Scientist: The target is elongation factor Tu from Capnocytophaga, possibly a single domain: MRINANLFLYKEGRKTPFSNGYRPLFSINGKNYSGEIHLKDRNYLSPGEKSIVKIVFFHDYLELQVGEILYFSEDTRIILGEIEVLEID

The starting antibody Fv, numbered sequentially along each chain: VH: QVQLLQSGAELVRPGSSVKISCKASGYSLTDHFLHWVKQRPGQGLEWIGQIYPKTGETHYNGNFRDKATLTADKSSSTAYMHLSSLTSEDSAVYFCARWIGFEGGTSYWGQGTLVTVSA VL: DIQMTQSPASLSVSVGETVTITCRASENLQFYLIWYQQKQGKSPQLLVYALYRLADGVPSRFSGSGSGTQYSLKINSLQSEDFGSYYCQHRSSYPLTFGAGTKLEIK

Modelled complex:
Amino acid sequence: MRINANLFLYKEGRKTPFSNGYRPLFSINGKNYSGEIHLKDRNYLSPGEKSIVKIVFFHDYLELQVGEILYFSEDTRIILGEIEVLEID
Amino acid sequence: QVQLLQSGAELVRPGSSVKISCKASGYSLTDHFLHWVKQRPGQGLEWIGQIYPKTGETHYNGNFRDKATLTADKSSSTAYMHLSSLTSEDSAVYFCARWIGFEGGTSYWGQGTLVTVSA
Amino acid sequence: DIQMTQSPASLSVSVGETVTITCRASENLQFYLIWYQQKQGKSPQLLVYALYRLADGVPSRFSGSGSGTQYSLKINSLQSEDFGSYYCQHRSSYPLTFGAGTKLEIK
Repeated sequence: MRINANLFLYKEGRKTPFSNGYRPLFSINGKNYSGEIHLKDRNYLSPGEKSIVKIVFFHDYLELQVGEILYFSEDTRIILGEIEVLEID
Repeated sequence: QVQLLQSGAELVRPGSSVKISCKASGYSLTDHFLHWVKQRPGQGLEWIGQIYPKTGETHYNGNFRDKATLTADKSSSTAYMHLSSLTSEDSAVYFCARWIGFEGGTSYWGQGTLVTVSA
Repeated sequence: DIQMTQSPASLSVSVGETVTITCRASENLQFYLIWYQQKQGKSPQLLVYALYRLADGVPSRFSGSGSGTQYSLKINSLQSEDFGSYYCQHRSSYPLTFGAGTKLEIK
């Protein structure tokens, strides 16, 4: 399943930038799903930065709505950032 | 710099309608959701609904589904809220805002539009 | 719809005091809680998002916290510029309801 989203990497979320192909866990309806982030026109995204990205989820179908906010993490206890769903392919 | 500039105050009669504009500058209107909020005199905030201007897709608070219609014109970078069948209960300040979640560290609000419905 | 119960409705305090405003939700909001500040005659402004994260330019004397269904905004060592109204809002599900607000006044 593929979406376009606004992504905000929290300033104090990660200590380092992430690069194209980063696969954090996204919290969707109380469950965690891996999604691969594809950056546009840049090699990495640094803490505190925002970008429109494409996200490819391993699952073929997830119940998502345009405008929905999803938190992402590497350790499910600590959220590293958020996305706003813009378009669902 | 990001700005949301709303149309001026409206004095209208019951049963009429009004269209409030919200002109965006300093960003692409199509990249962000835009929200509308009602505030009656001396009262709190009430979420009316949202629009994604790129697609025109909307979501409404059920209390406003038969009251408010949200639209956007990409070419003029302007969003609109149409309020129909006005009553005294509709007298309020109305805000447009780019916020909620993705605003992350910042929110942007229009200056508000006062609508007064009087006989 | 998620019900948001904000208290107190108003509070009269002096500069330098510590203030706590609470917001109770009818269900667990997780991180989907937001606080706004509104000065008299002005538009609301983002204060706290994602439960505890301060918006840009917000002083560290502000803090958000909570778990389960109960959430708090704390202001340490109140300053004269902090008087105004405060609103919680959730974005856990539609509609995105606000608390009724807390008016913070000079004693």

Colleague: All structures and outcomes here are computed, so experiments could show different effects on binding.

Scientist: What does VH Y52→N do in CDR-H2?

Colleague: It brings a large predicted loss. The tyrosine rests against target L86, whereas the mutant has no reliable pose. Asparagine may be too small and polar to replace the ring.

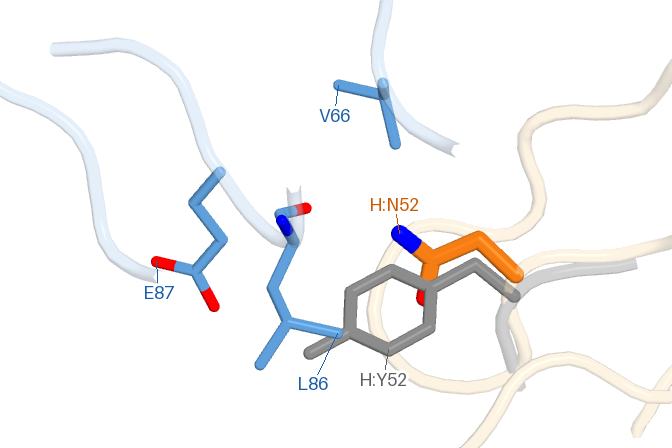
VH Y52→N on the earlier pose near target V66, L86 and E87, with the old side chain gray, the new orange and the target blue. Throughout, dashed lines are the polar contacts of just the one model drawn; the text goes by what most predictions agree on, which may be fewer bonds.

Scientist: And VH F33→Q, in CDR-H1?

Colleague: That is computed to be strongly favorable and becomes the working design. Phenylalanine lies against target V66, G67, E84 and L86; glutamine only grazes V66 and G67. The pose shifts: VH Y52 moves from target L86 onto V66 and G67, and VH H59 meets target Q65. The bonds from VH D31 and K54 to target N6 and E87 disappear. Removing the ring may allow a better overall fit.

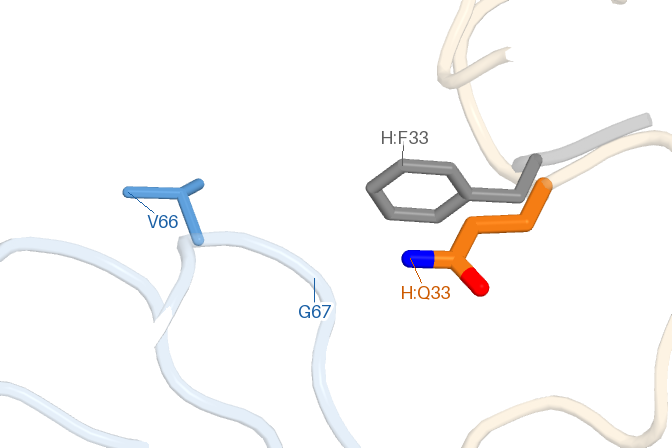
VH F33→Q near target V66 and G67, with the old binder on the new pose.

Scientist: What about VH G104→E + VL R91→L, in both CDR3 loops?

Colleague: The predicted loss is large, with no dependable pose. In the working design, the glycine skims target E82, while the arginine contacts target I69 and hydrogen-bonds to its backbone. Glutamate might repel E82, and leucine's side chain cannot hydrogen-bond, but neither replacement is isolated.

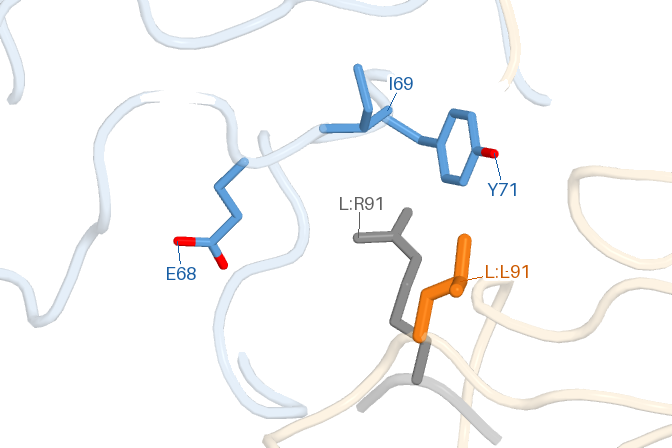
VL R91→L near target E68, I69 and Y71.

Scientist: How does VH G101→L fare in CDR-H3?

Colleague: It is computed to be unfavorable. Glycine lightly touches target I69 and E82, and leucine adds only a brush with Y71. VH H59 also comes off target Q65, so the hydrophobic bulk seems to buy little while disturbing another contact.

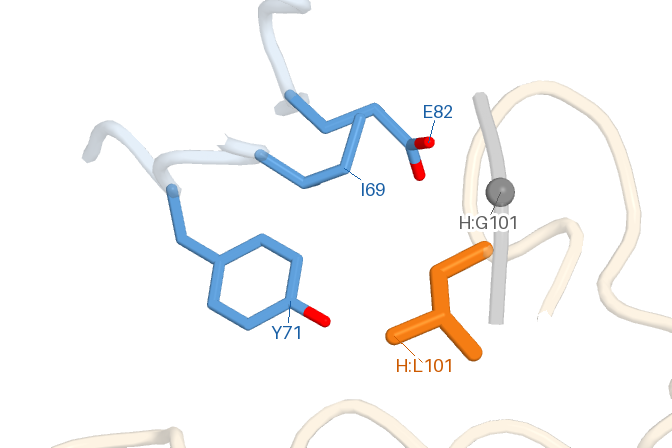
VH G101→L near target I69, Y71 and E82.

Scientist: And VL R53→I, in CDR-L2?

Colleague: The prediction is essentially unchanged. Arginine lies against target Y10 and forms a salt bridge with E12; isoleucine merely grazes Y10 and I79. A new hydrogen bond from VL Q30 to the target G30 backbone may compensate. The working design keeps arginine.

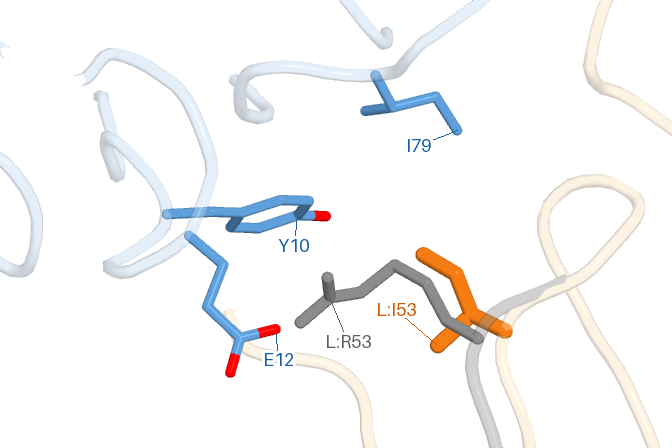
VL R53→I near target Y10, E12 and I79.

Scientist: What happens with VH G101→E?

Colleague: It is computed to be neutral and is not kept. Like glycine, glutamate only skims target I69 and E82. Elsewhere, VL Q30 bonds to the target G30 backbone and VL R91 meets target Y71. Glycine thus seems dispensable, though these contacts don't settle why glutamate is tolerated better than leucine.

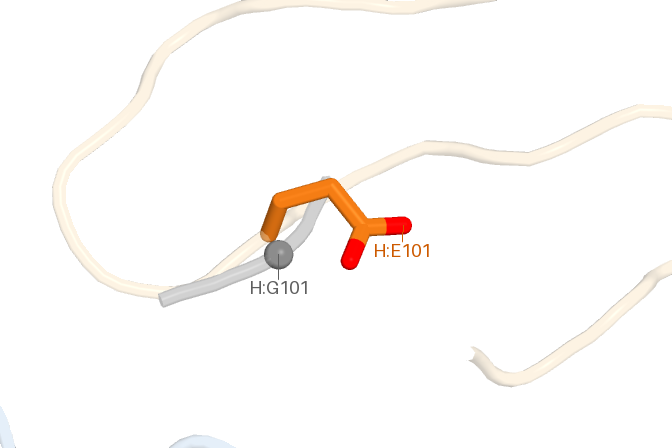
VH G101→E, with no target residue close enough to draw.

Scientist: What about VL Y32→G + R91→K, in CDR-L1 and CDR-L3?

Colleague: Together they give a predicted gain, and both enter the working design. The tyrosine contacts target S27, L70 and Y71, with backbone hydrogen bonds to S27 and Y71; glycine makes no lasting contact. Lysine retains arginine's bond to the target I69 backbone. VL F31 now reaches target S27, and VL S92 bonds to the target G30 backbone. The freed space may let neighbors settle closer, but neither replacement can be credited alone.

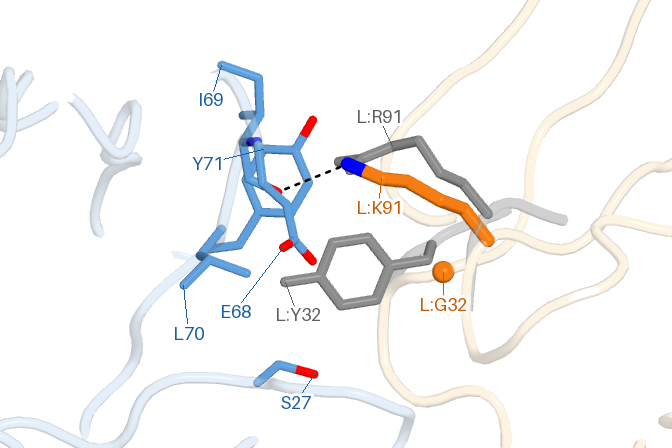
VL Y32→G + R91→K near target S27, E68, I69, L70 and Y71.

Scientist: And VL L29→F, in CDR-L1?

Colleague: The result is a predicted loss. Leucine grazes target G30, and phenylalanine only grazes that and S27, while VL Q30 stops packing against target G30. The larger ring may displace its neighbor.

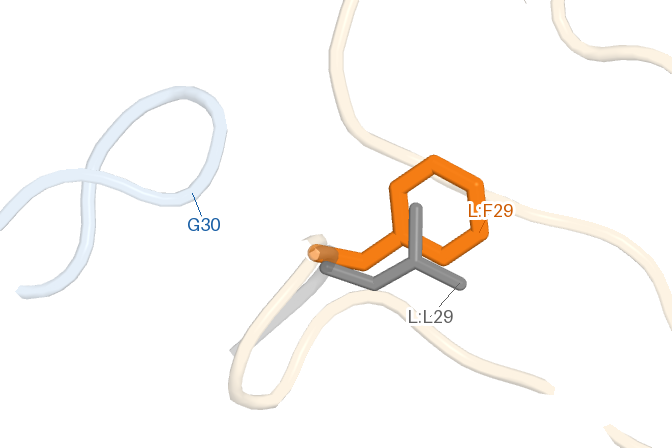
VL L29→F near target G30.

Scientist: How about VL Y94→T, in CDR-L3?

Colleague: This replacement is computed to be favorable and joins the working design. Tyrosine hydrogen-bonds to target Q65, while threonine has no persistent target contact. VH Q33 now bonds to Q65, and VH E57 moves off it. The smaller side chain plausibly makes room for a better-placed partner.

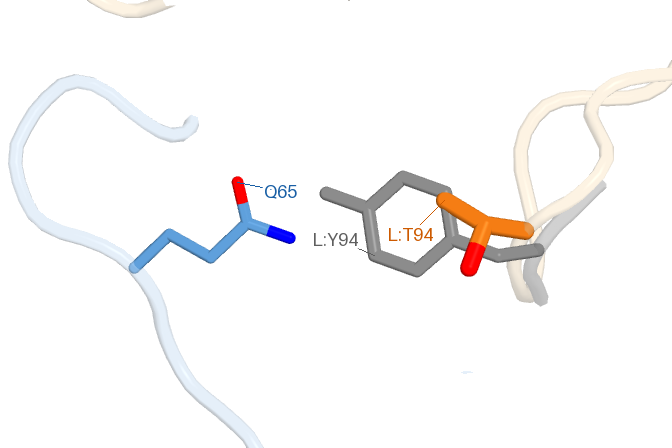
VL Y94→T near target Q65.

Scientist: What does VL Y52→E do in CDR-L2?

Colleague: It is computed to be strongly unfavorable. Tyrosine packs against target I79 and hydrogen-bonds to its backbone; with glutamate, no trustworthy pose emerges. A charged side chain is probably a poor substitute for a ring beside isoleucine.

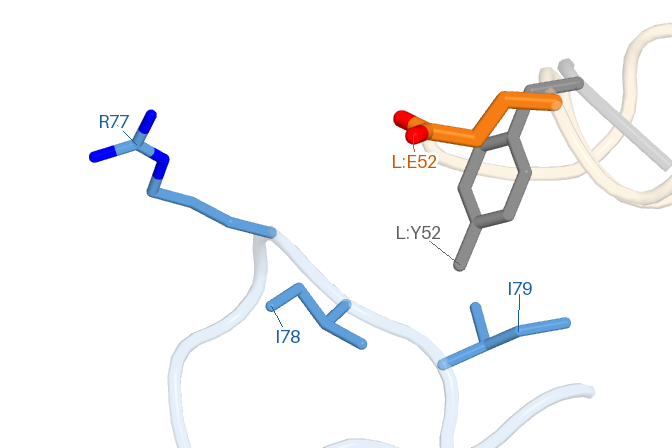
VL Y52→E near target R77, I78 and I79.

Scientist: And VL L29→W?

Colleague: A large loss is predicted. Where leucine skims target G30, tryptophan presses on target N29, and the pose shifts. VH Q33 and Q50 lose their bonds to target Q65, and VH Y52 leaves target G67. New contacts with target N6, V66 and E84 apparently don't compensate. As with phenylalanine, bulk here seems disruptive.

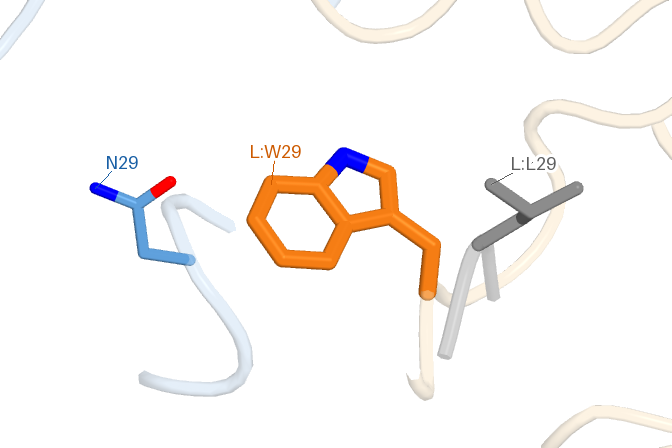
VL L29→W near target N29, with the old binder on the new pose.

Scientist: What about VH I100→L + F102→E, both in CDR-H3?

Colleague: The pair is computed to be strongly unfavorable, leaving no reliable pose. Isoleucine only brushes target I69, but phenylalanine spans target N6, L7, F8, E82, I83 and E84. Trading that ring for a negative charge near two glutamates is the likelier cause, though the effects aren't separated.

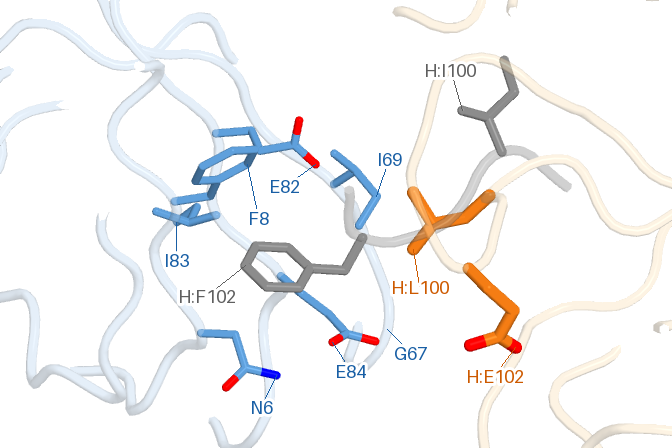
VH I100→L + F102→E on the earlier pose near target N6, F8, G67, I69, E82, I83 and E84.

Scientist: And VL Q30→N, in CDR-L1?

Colleague: Predicted binding stays about level, so glutamine remains. Both amides hydrogen-bond to target S27 and N32 and rest on G30, which may be what matters. The shorter one misses the target T76 backbone, while VL F31 leaves target S27 and VL K91 loses its bond to target I69, at little apparent cost.

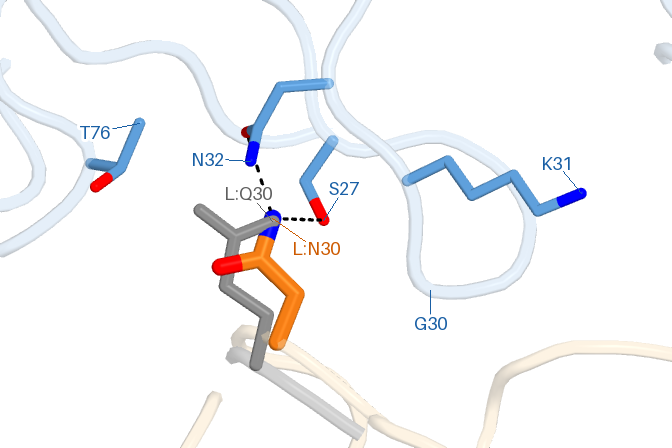
VL Q30→N near target S27, G30, K31, N32 and T76.

Scientist: How does VL F31→G + Y52→V fare, in CDR-L1 and CDR-L2?

Colleague: It gives a large predicted loss. Phenylalanine covers target S27, Y71, S73, T76, R77 and I79; glycine offers only a backbone bond to S27. Valine loses tyrosine's hold on target I79, although VL L51 moves against it. VH Q33 and H59 also lose contacts with target Q65. Stripping both rings probably uncovers this patch, but their shares are unknown.

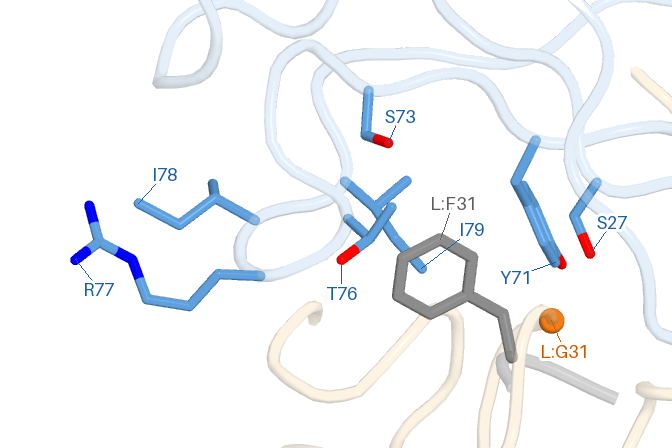
VL F31→G near target S27, Y71, S73, T76, R77, I78 and I79.

Scientist: And VH H59→S, in CDR-H2?

Colleague: That is computed to be unfavorable. Histidine both packs against and hydrogen-bonds to target Q65, whereas serine hardly reaches it and is probably too short. VL Q30 also loses its bond to target S27.

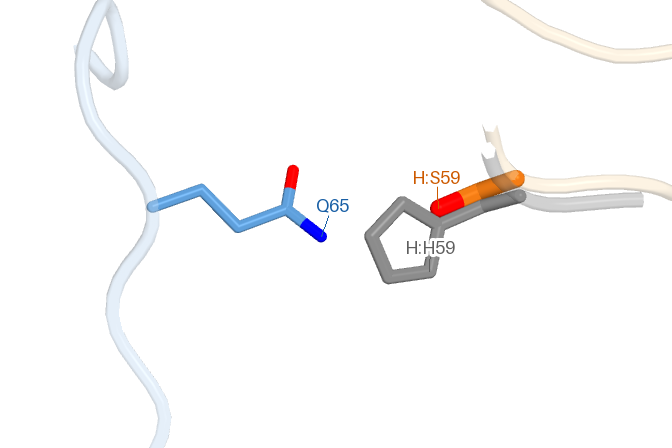
VH H59→S near target Q65.

Scientist: What about VH G104→A + VL Q30→Y?

Colleague: The predicted loss is large. Glycine skims target E82, while alanine packs against F8. Tyrosine stays on target G30 but lacks glutamine's bonds to S27, N32 and T76. VH H59 loses its bond to target Q65, and VL F31 and K91 lose the same contacts as with VL Q30→N. Missing amide bonds or crowding in CDR-H3 could be responsible.

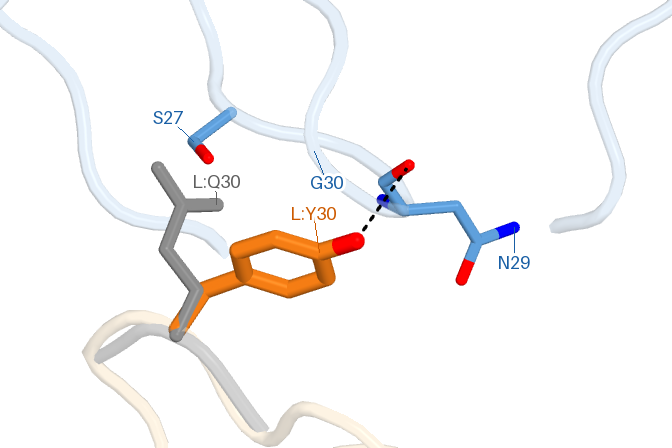
VL Q30→Y near target S27, N29 and G30, with the old binder on the new pose.

Scientist: Which design is best overall?

Colleague: The one carrying VH F33→Q and VL Y32→G + R91→K + Y94→T, with a confidently modelled interface and a large predicted gain over the start: VH: QVQLLQSGAELVRPGSSVKISCKASGYSLTDHQLHWVKQRPGQGLEWIGQIYPKTGETHYNGNFRDKATLTADKSSSTAYMHLSSLTSEDSAVYFCARWIGFEGGTSYWGQGTLVTVSA VL: DIQMTQSPASLSVSVGETVTITCRASENLQFGLIWYQQKQGKSPQLLVYALYRLADGVPSRFSGSGSGTQYSLKINSLQSEDFGSYYCQHKSSTPLTFGAGTKLEIK

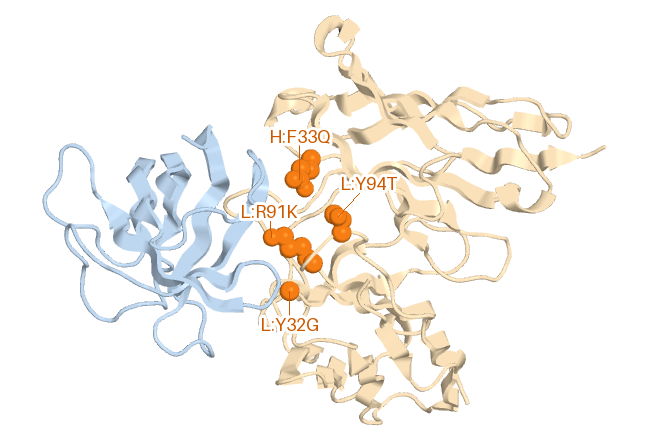
The final complex, with the target pale blue, the binder pale orange and changed side chains as orange spheres.

Scientist: What does this target want from a binder?

Colleague: The predictions favor aromatic rings at VH F102, against the target strands around F8 and I83; at VL F31 and Y52, around target I79; and at VH Y52, over target V66 and G67. They favor hydrogen-bonding side chains at VH Q33, Q50 and H59 around target Q65, and an amide at VL 30 for target S27 and N32. VL K91 and VH E103 supply opposite charges to target E68 and K50, while the salt bridge from VL R53 appears optional.

Smaller side chains are favored at VL 94 and, alongside K91, at VL 32. The models argue against bulky rings at VL 29, leucine at VH 101, serine at VH 59, and replacing those aromatic anchors with small or acidic residues. VH G104 is safest left alone, although it changes only in combination.